# Mutating a minibinder against RsfS

The target was the ribosomal silencing factor RsfS from Clostridia.

Target sequence: MDQKAIALAAAKALDAKRGKDIVVLKVDEMTVITDYMVIATGRSVPQVKALAENVEEELAKLDLFARRREGVNEGHWCILDYGDVMVHIFHEQDREYYQLERLWSNGTNEVEFESDGNETSAEE

Starting binder sequence: GEEEERRREEEERRRRRIIRRPLHFLLGSMRDAGVSEEVIRAAEELMEDAGNEELDELLEIFFSYYKNEDDLEEALERFRRRR

Predicted structure:
């Protein structure tokens, strides 16, 4: 499964649990850490944890397992590391404080992600 | 008062817990990318004594390295000298 498809699957899992401000960034030309960053926001510590667990659950169905997990128990800045894809899930306060996507977005590297709202608009 | 001081101290400890895990994650990736153990340990030592503002600065230093905008060892040395 290619890394873009993995990133979009993670974004879909975040959207399914109503993750907020979901952004997928292609960063392979900017860093060696990973190829894609998926960034999302939860409105509460329990929601951040639920978002992380749902990403893990959905990717496990694809036989994908994070090689590292950080911060899930705290629910403020969670990292799920799948190698070629990194998922960052922030509590709303921490998303606003760190603004991680500003460090990694260059205006042209956002991968378009279809959410429930886009599907509703397309039906028109 | 005493309760406000206690609340500030608890919030400060909470923020240090939150940021330390991402910082250690980034150091692990640097180690995997071939950064020497000497430089990694220097960064770890700086993190142990760091307050919240210093941890935020270390995060920026690590990101600048990952974006090829700054040399890690030189950036850590500048940070150490400012302390």
């Amino acid at each position: 499964m290619d890394q873009k498809a993995i990133a979009l699957a993670a974004a879909k899992a975040l959207d399914a649990k109503r993750g907020k401000d979901i952004v997928v960034l292609k960063v392979d030309e900017m860093t060696v850490i990973t190829d894609y960053m998926v960034i999302a926001t939860g409105r509460s510590v329990p929601q951040v944890k639920a978002l992380a667990e749902n990403v893990e659950e959905e990717l496990a169905k694809l036989d994908l397992f994070a090689r590292r997990r950080e911060g899930v128990n705290e629910g403020h800045w969670c990292i799920l590391d799948y190698g070629d894809v990194m998922v960052h899930i922030f509590h709303e306060q921490d998303r606003e404080y760190y603004q991680l996507e500003r460090l990694w977005s260059n205006g042209t590297n956002e991968v378009e992600f279809e959410s429930d709202g886009n599907e509703t608009s397309a039906e028109e | 008062g005493e309760e406000e001081e206690r609340r500030r101290e608890e919030e400060e400890r909470r923020r240090r817990r939150i940021i330390r895990r991402p910082l250690h994650f980034l150091l692990g990736s640097m180690r995997d990318a071939g950064v020497s153990e000497e430089v990694i340990r220097a960064a770890e030592e700086l993190m142990e004594d760091a307050g919240n503002e210093e941890l935020d600065e270390l995060l920026e230093i690590f990101f600048s390295y990952y974006k090829n905008e700054d040399d890690l060892e030189e950036a850590l040395e500048r940070f150490r000298r400012r302390r």

All structures and changes in binding described here were predicted by computation, and none was measured.

## Round 1: E60Y

E60Y, in helix 3 of the binder, left predicted affinity about where it was. Neither the glutamate nor the tyrosine made lasting contact with the target, so the aromatic ring apparently had nothing to add. The starting design remained the template, the best design so far and the basis for the next round.

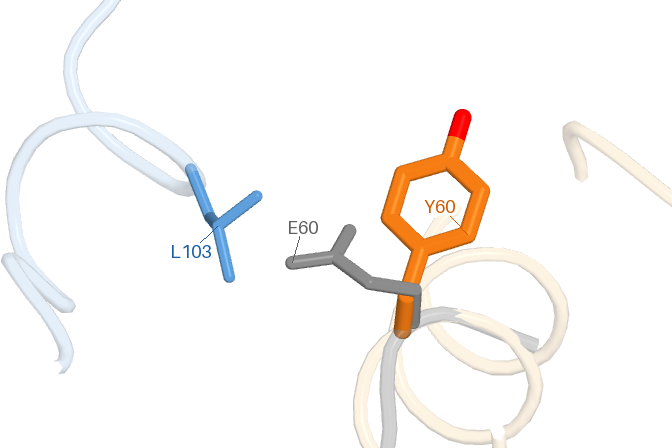
E60Y near target L103, with the old side chain in gray, the new one in orange and the target in blue. These views use one predicted model apiece and draw its polar contacts as dashes; the text goes by what most predictions agree on, which may be fewer bonds.

## Round 2: N68M

The binder loop mutation N68M was predicted to be harmless but no help, and was not kept. The asparagine had only grazed target M30, and the methionine found no consistent partner. So marginal a contact was probably worth little.

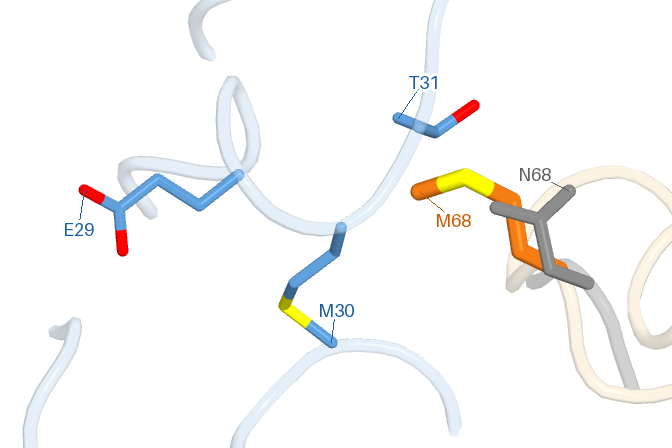
N68M beside target E29, M30 and T31.

## Round 3: E60W and F63A

Together, E60W and F63A in helix 3 made no appreciable difference to predicted binding. Binder F63 had rested against target L100, L103 and W104. Alanine kept L103 and W104 and added a backbone hydrogen bond to W104, while W60 reached target R102 and L103.

Binder L59 picked up target L100 and binder A33 met target V32, but binder Y66 and K67 lost contacts. Gains may have offset losses, so this did not show that the phenylalanine was dispensable. The template was unchanged.

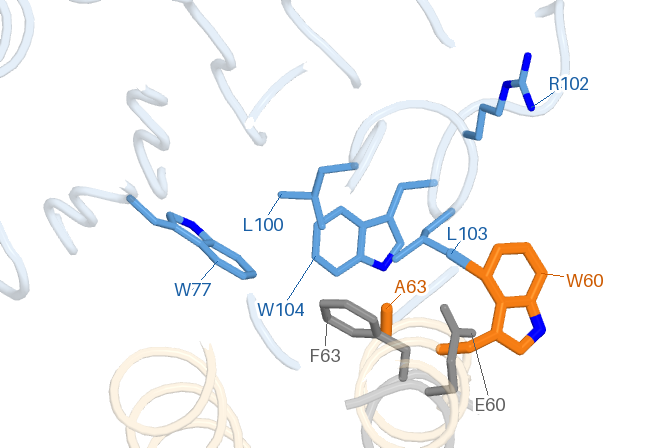
F63A and E60W with target W77, L100, R102, L103 and W104.

## Round 4: I19V

With I19V in helix 1, predicted affinity stayed about level, and the template kept its isoleucine. I19 had lain against target Y98. Valine is similarly branched and one carbon smaller, but the variant could not be placed reliably on the target, leaving the fate of that contact unknown.

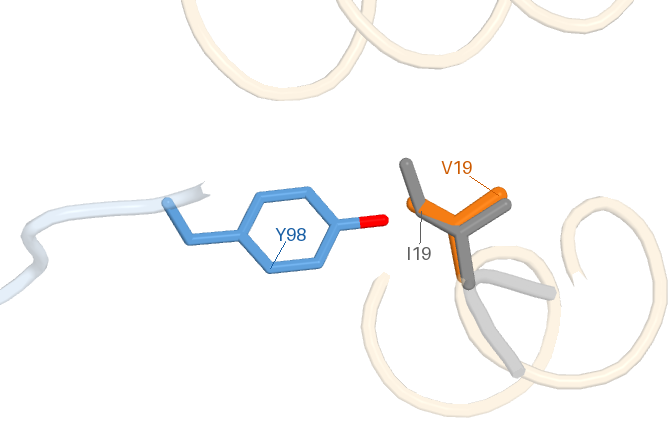
I19V next to target Y98.

## Round 5: Y66M

Y66M in helix 3 raised predicted affinity sharply. Like the tyrosine, the methionine nestled against target I33 and W104, and it also made a backbone hydrogen bond to target T31. A flexible, nonpolar side chain may fit this hydrophobic patch better than a rigid phenol, letting the main chain settle against the target loop. Binder P22 lost its contact with target I79, which did not cancel the benefit. This variant became the template.

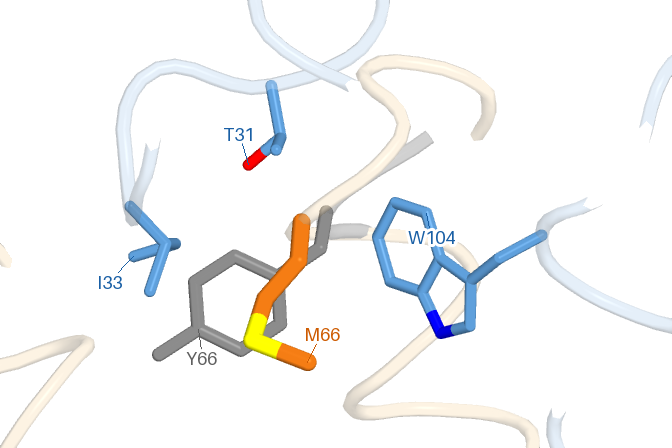
Y66M among target T31, I33 and W104.

## Round 6: R20L and A42F

R20L in helix 1 and A42F in helix 2 were jointly predicted to be helpful, and both entered the template. Neither position engaged the target consistently before or after, so the contacts did not explain the gain. The hydrophobic replacements might have steadied the binder's own helices, but neither was tested alone.

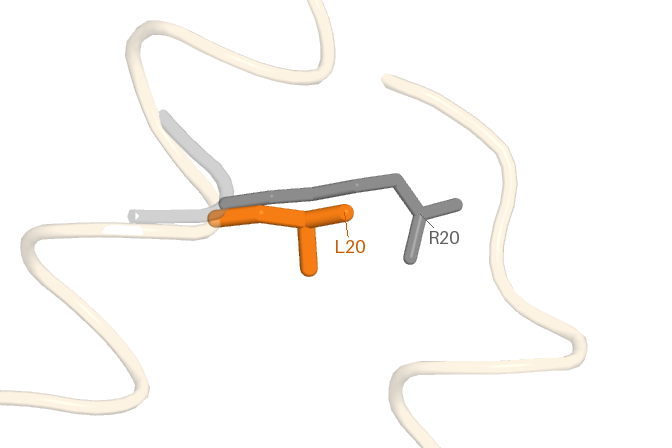
R20L, with no target residue near enough to be drawn.

## Round 7: I18T and S29L

Helix 1 received I18T and S29L, and predicted affinity rose. T18 stayed against target H76, as the isoleucine had. L29 kept the serine's contact with target I33 but could not make its hydrogen bond to target R68.

R68 also lost a backbone hydrogen bond from binder F25 and formed a salt bridge with binder D32. Binder R14 gained contact with target H76 and a salt bridge to target D94. The new charge pairs may account for the improvement, though neither mutation could be credited separately. Both were carried forward.

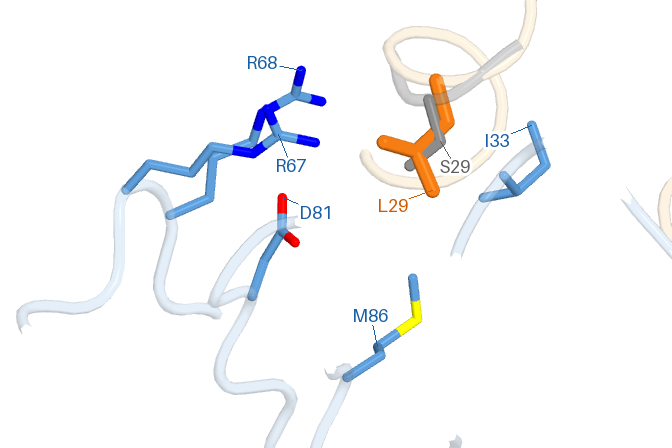
S29L with target I33, R67, R68, D81 and M86.

## Round 8: I19S and D56V

The combination of I19S in helix 1 and D56V in helix 3 was expected to hurt binding badly, and was discarded. Serine only brushed target Y98, where isoleucine had supplied a hydrophobic surface. Valine stayed against target Y97 but lacked the aspartate's ability to hydrogen-bond to it.

Binder R14 also let go of target H76 and D94. New contacts from binder T18, N52 and E60 apparently did not compensate. Either mutation, or both, could have been responsible.

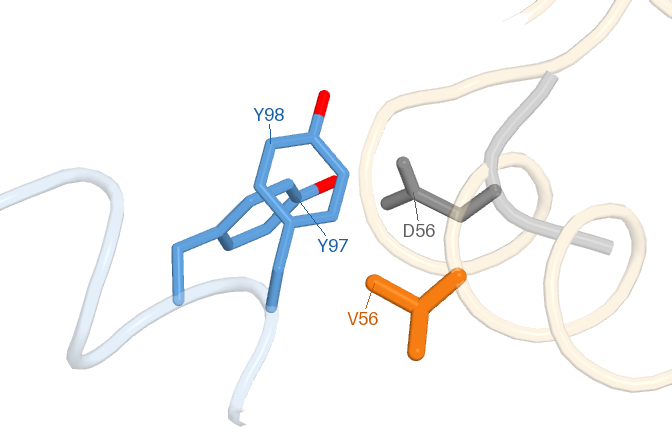
D56V beside target Y97 and Y98.

## Round 9: R21P

After R21P in helix 1, predicted affinity fell steeply. The arginine had lain along target E74 and formed a salt bridge with it. Proline made no stable contact, and the binder sat differently on the target. Besides removing the charge, proline lacks the backbone NH that a helix uses for hydrogen bonding, so it may have distorted this stretch of the interface. The template retained R21.

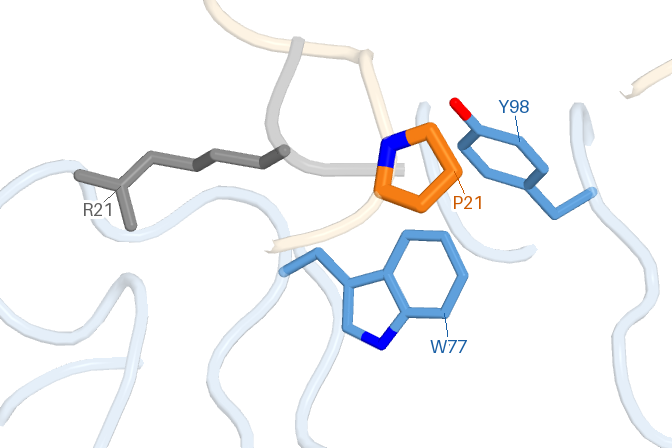
R21P with target W77 and Y98, the old binder superimposed on the new pose.

## Round 10: R14H and L29I

R14H and L29I, both in helix 1, were predicted to be harmful as a pair and were not adopted. Histidine still touched target H76, but the arginine's hydrogen bond to it and salt bridge to target D94 were gone. I29 kept target I33 and reached target M86, which binder F25 lost, while binder R21 gained target E70. A shorter, mostly neutral residue at position 14 was a plausible cause, although isoleucine also suits a helix less well than leucine.

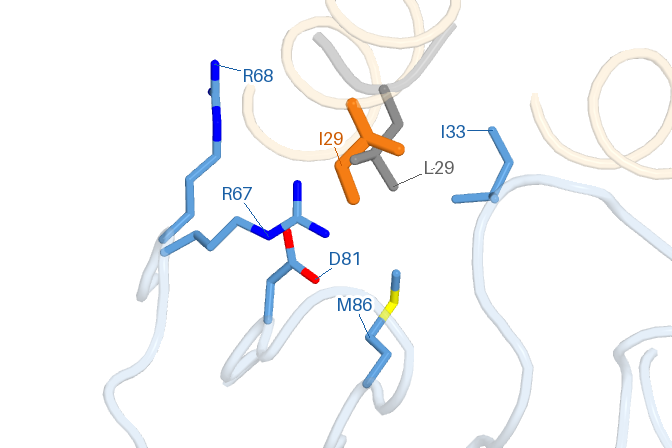
L29I with target I33, R67, R68, D81 and M86.

## Round 11: P22V

P22V in helix 1 was expected to help binding, and it joined the template. Valine covered the same target strand residues as proline, W77 and I79. It preserved a compact hydrophobic contact while restoring a backbone NH, which may have let the helix sit more favorably.

Nearby contacts shifted as well. Binder T18 left target H76 to hydrogen-bond with target E74, and binder R21 met target E70. Binder F25 and L29 parted from target M86 and I33, respectively.

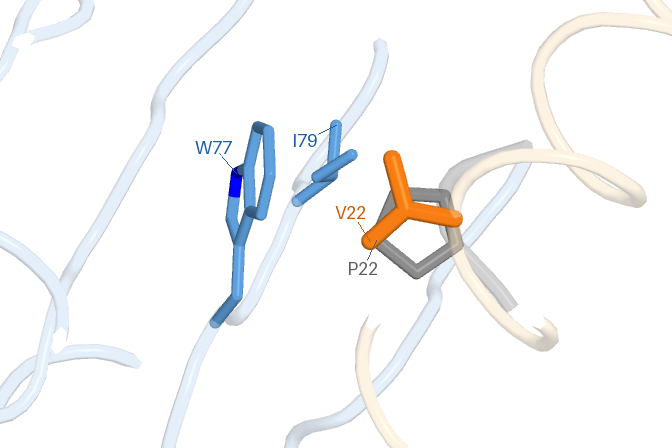
P22V against target W77 and I79.

## Round 12: L29V and D56E

Pairing L29V in helix 1 with D56E in helix 3 brought a large fall in predicted affinity. In the template, L29 had leaned on target R68, and D56 had both touched and hydrogen-bonded to target Y97. The variant's modelled placement was too uncertain to show what shortening one side chain and lengthening the other had done. Neither mutation was kept.

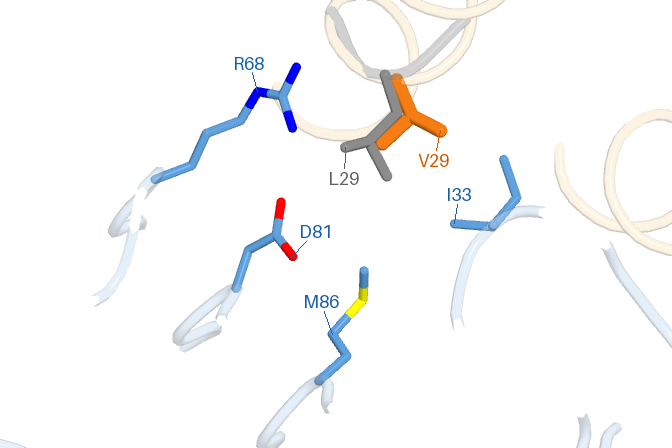
L29V near target I33, R68, D81 and M86, the variant superimposed on the earlier design's pose.

## Round 13: R15K and K67R

R15K in helix 1 and K67R in helix 3 were predicted to be neutral overall, so the template stood. R15 had rested on target Y97, whereas lysine only skimmed Y97 and Y98. R67 gave up the lysine's hydrogen bond to the backbone of target L103 but lay against both L103 and W104. Binder F63 also gained target W77. Long, positively charged side chains seemed interchangeable here, at least in this combination.

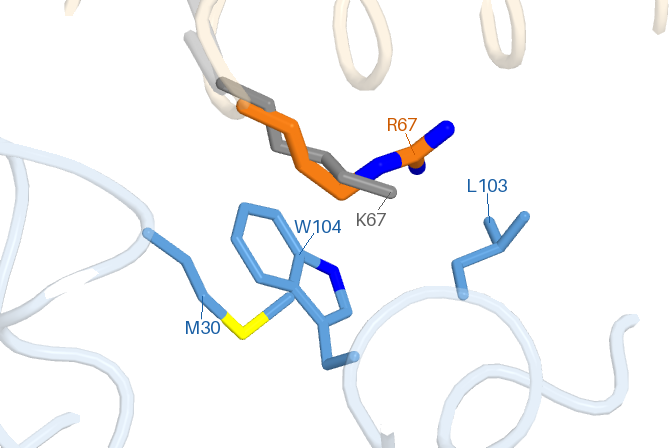
K67R with target M30, L103 and W104.

## Round 14: R14K and K67Y

With R14K in helix 1 and K67Y in helix 3, predicted affinity dropped far below that of the template, which was retained. Despite keeping the charge, K14 lost target H76 and D94 and made only glancing contact with target E74. This suggested that the site favors arginine's broad, hydrogen-bonding guanidinium group.

Y67 contacted target M30 and W104 without bonding to the L103 backbone, and binder F63 again reached target W77. The cost could not be divided between the mutations.

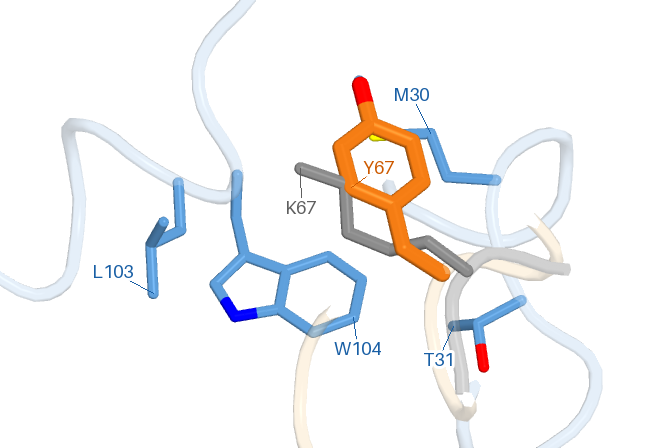
K67Y with target M30, T31, L103 and W104.

## Round 15: F42M and K67G

F42M in helix 2 and K67G in helix 3 were together expected to hurt binding, and were set aside. Position 42 still had no regular partner on the target. Glycine, having no side chain, lost target L103 and W104 and scarcely reached target V32.

Binder M66 lost its hydrogen bond to target T31, and binder D56 and L59 loosened against target Y97 and Y98, although binder T18, F25 and E60 gained contacts. K67G was the more direct suspect, but F42M could have acted through the fold.

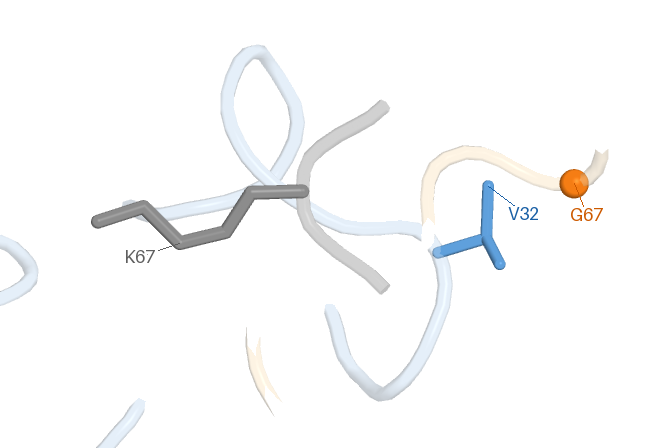
K67G near target V32, the old binder superimposed on the new pose.

## Round 16: R14E and K67G

Combining R14E in helix 1 with K67G in helix 3 lowered predicted affinity, and the template stayed as it was. E14 still touched target H76 but lost the hydrogen bond, and its negative charge could not pair with target D94. G67 again only brushed target V32.

Binder T18, F25 and L29 gained contacts, while binder R21 lost target E70 and binder M66 lost target I33 and T31. The T31 hydrogen bond vanished in both K67G variants, suggesting that residue 67 helped position its neighbor.

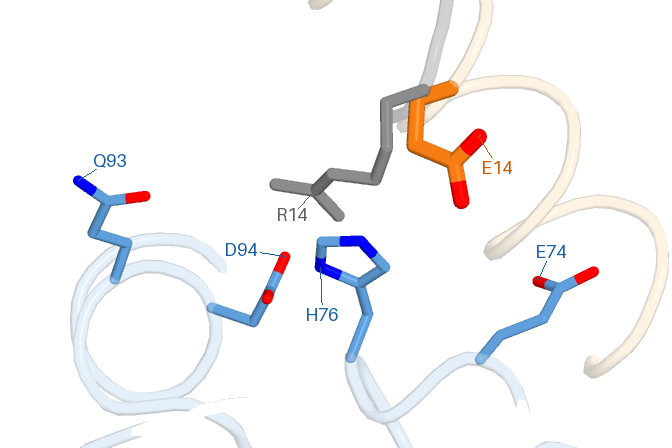
R14E with target E74, H76, Q93 and D94.

## The resulting design

The best design overall was the template from round 11, carrying I18T, R20L, P22V, S29L, A42F and Y66M. Its predicted binding was far better than that of the starting design, and its interface was modelled with confidence.

Final binder sequence: GEEEERRREEEERRRRRTILRVLHFLLGLMRDAGVSEEVIRFAEELMEDAGNEELDELLEIFFSYMKNEDDLEEALERFRRRR

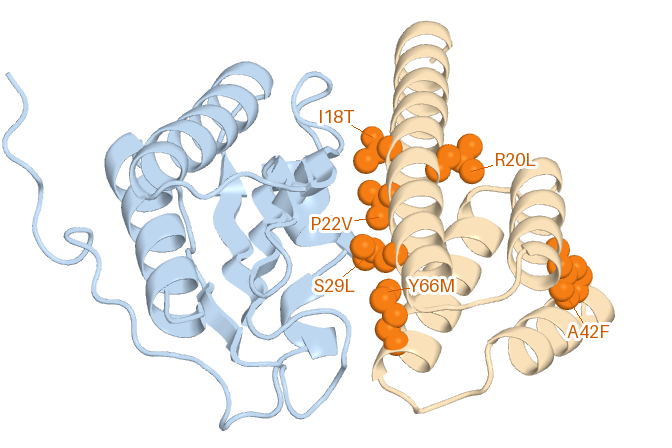
The whole final complex, with the target in pale blue, the binder in pale orange and the side chains that differ from the start as orange spheres.

## What the predictions favored against RsfS

The predictions favored a hydrophobic center built from binder helices 1 and 3. On helix 1, I19 met target Y98, a compact V22 met target W77 and I79, and aromatic F25 spanned target R68, E70, I79 and D81. On helix 3, L59 met target W77 and Y98, and F63 covered target L100, L103 and W104. The clearest single preferences were flexible methionine over tyrosine at position 66, beside target I33 and W104, and valine over proline at 22.

Around this center, the favored design offered matched polar partners: arginine at 14 for target H76 and D94, threonine at 18 for E74, arginine at 21 for E70 and E74, and aspartates at 32 and 56 for R68 and Y97. It kept leucine at 29 and a long, basic side chain at 67, next to target L103 and W104.

The clearest thing to avoid was proline at binder position 21. Predicted affinity also fell whenever R14 or D56 was replaced, and with serine at 19, valine or isoleucine at 29, or glycine or tyrosine at 67. Those mutations all came in pairs, so their individual costs remained uncertain.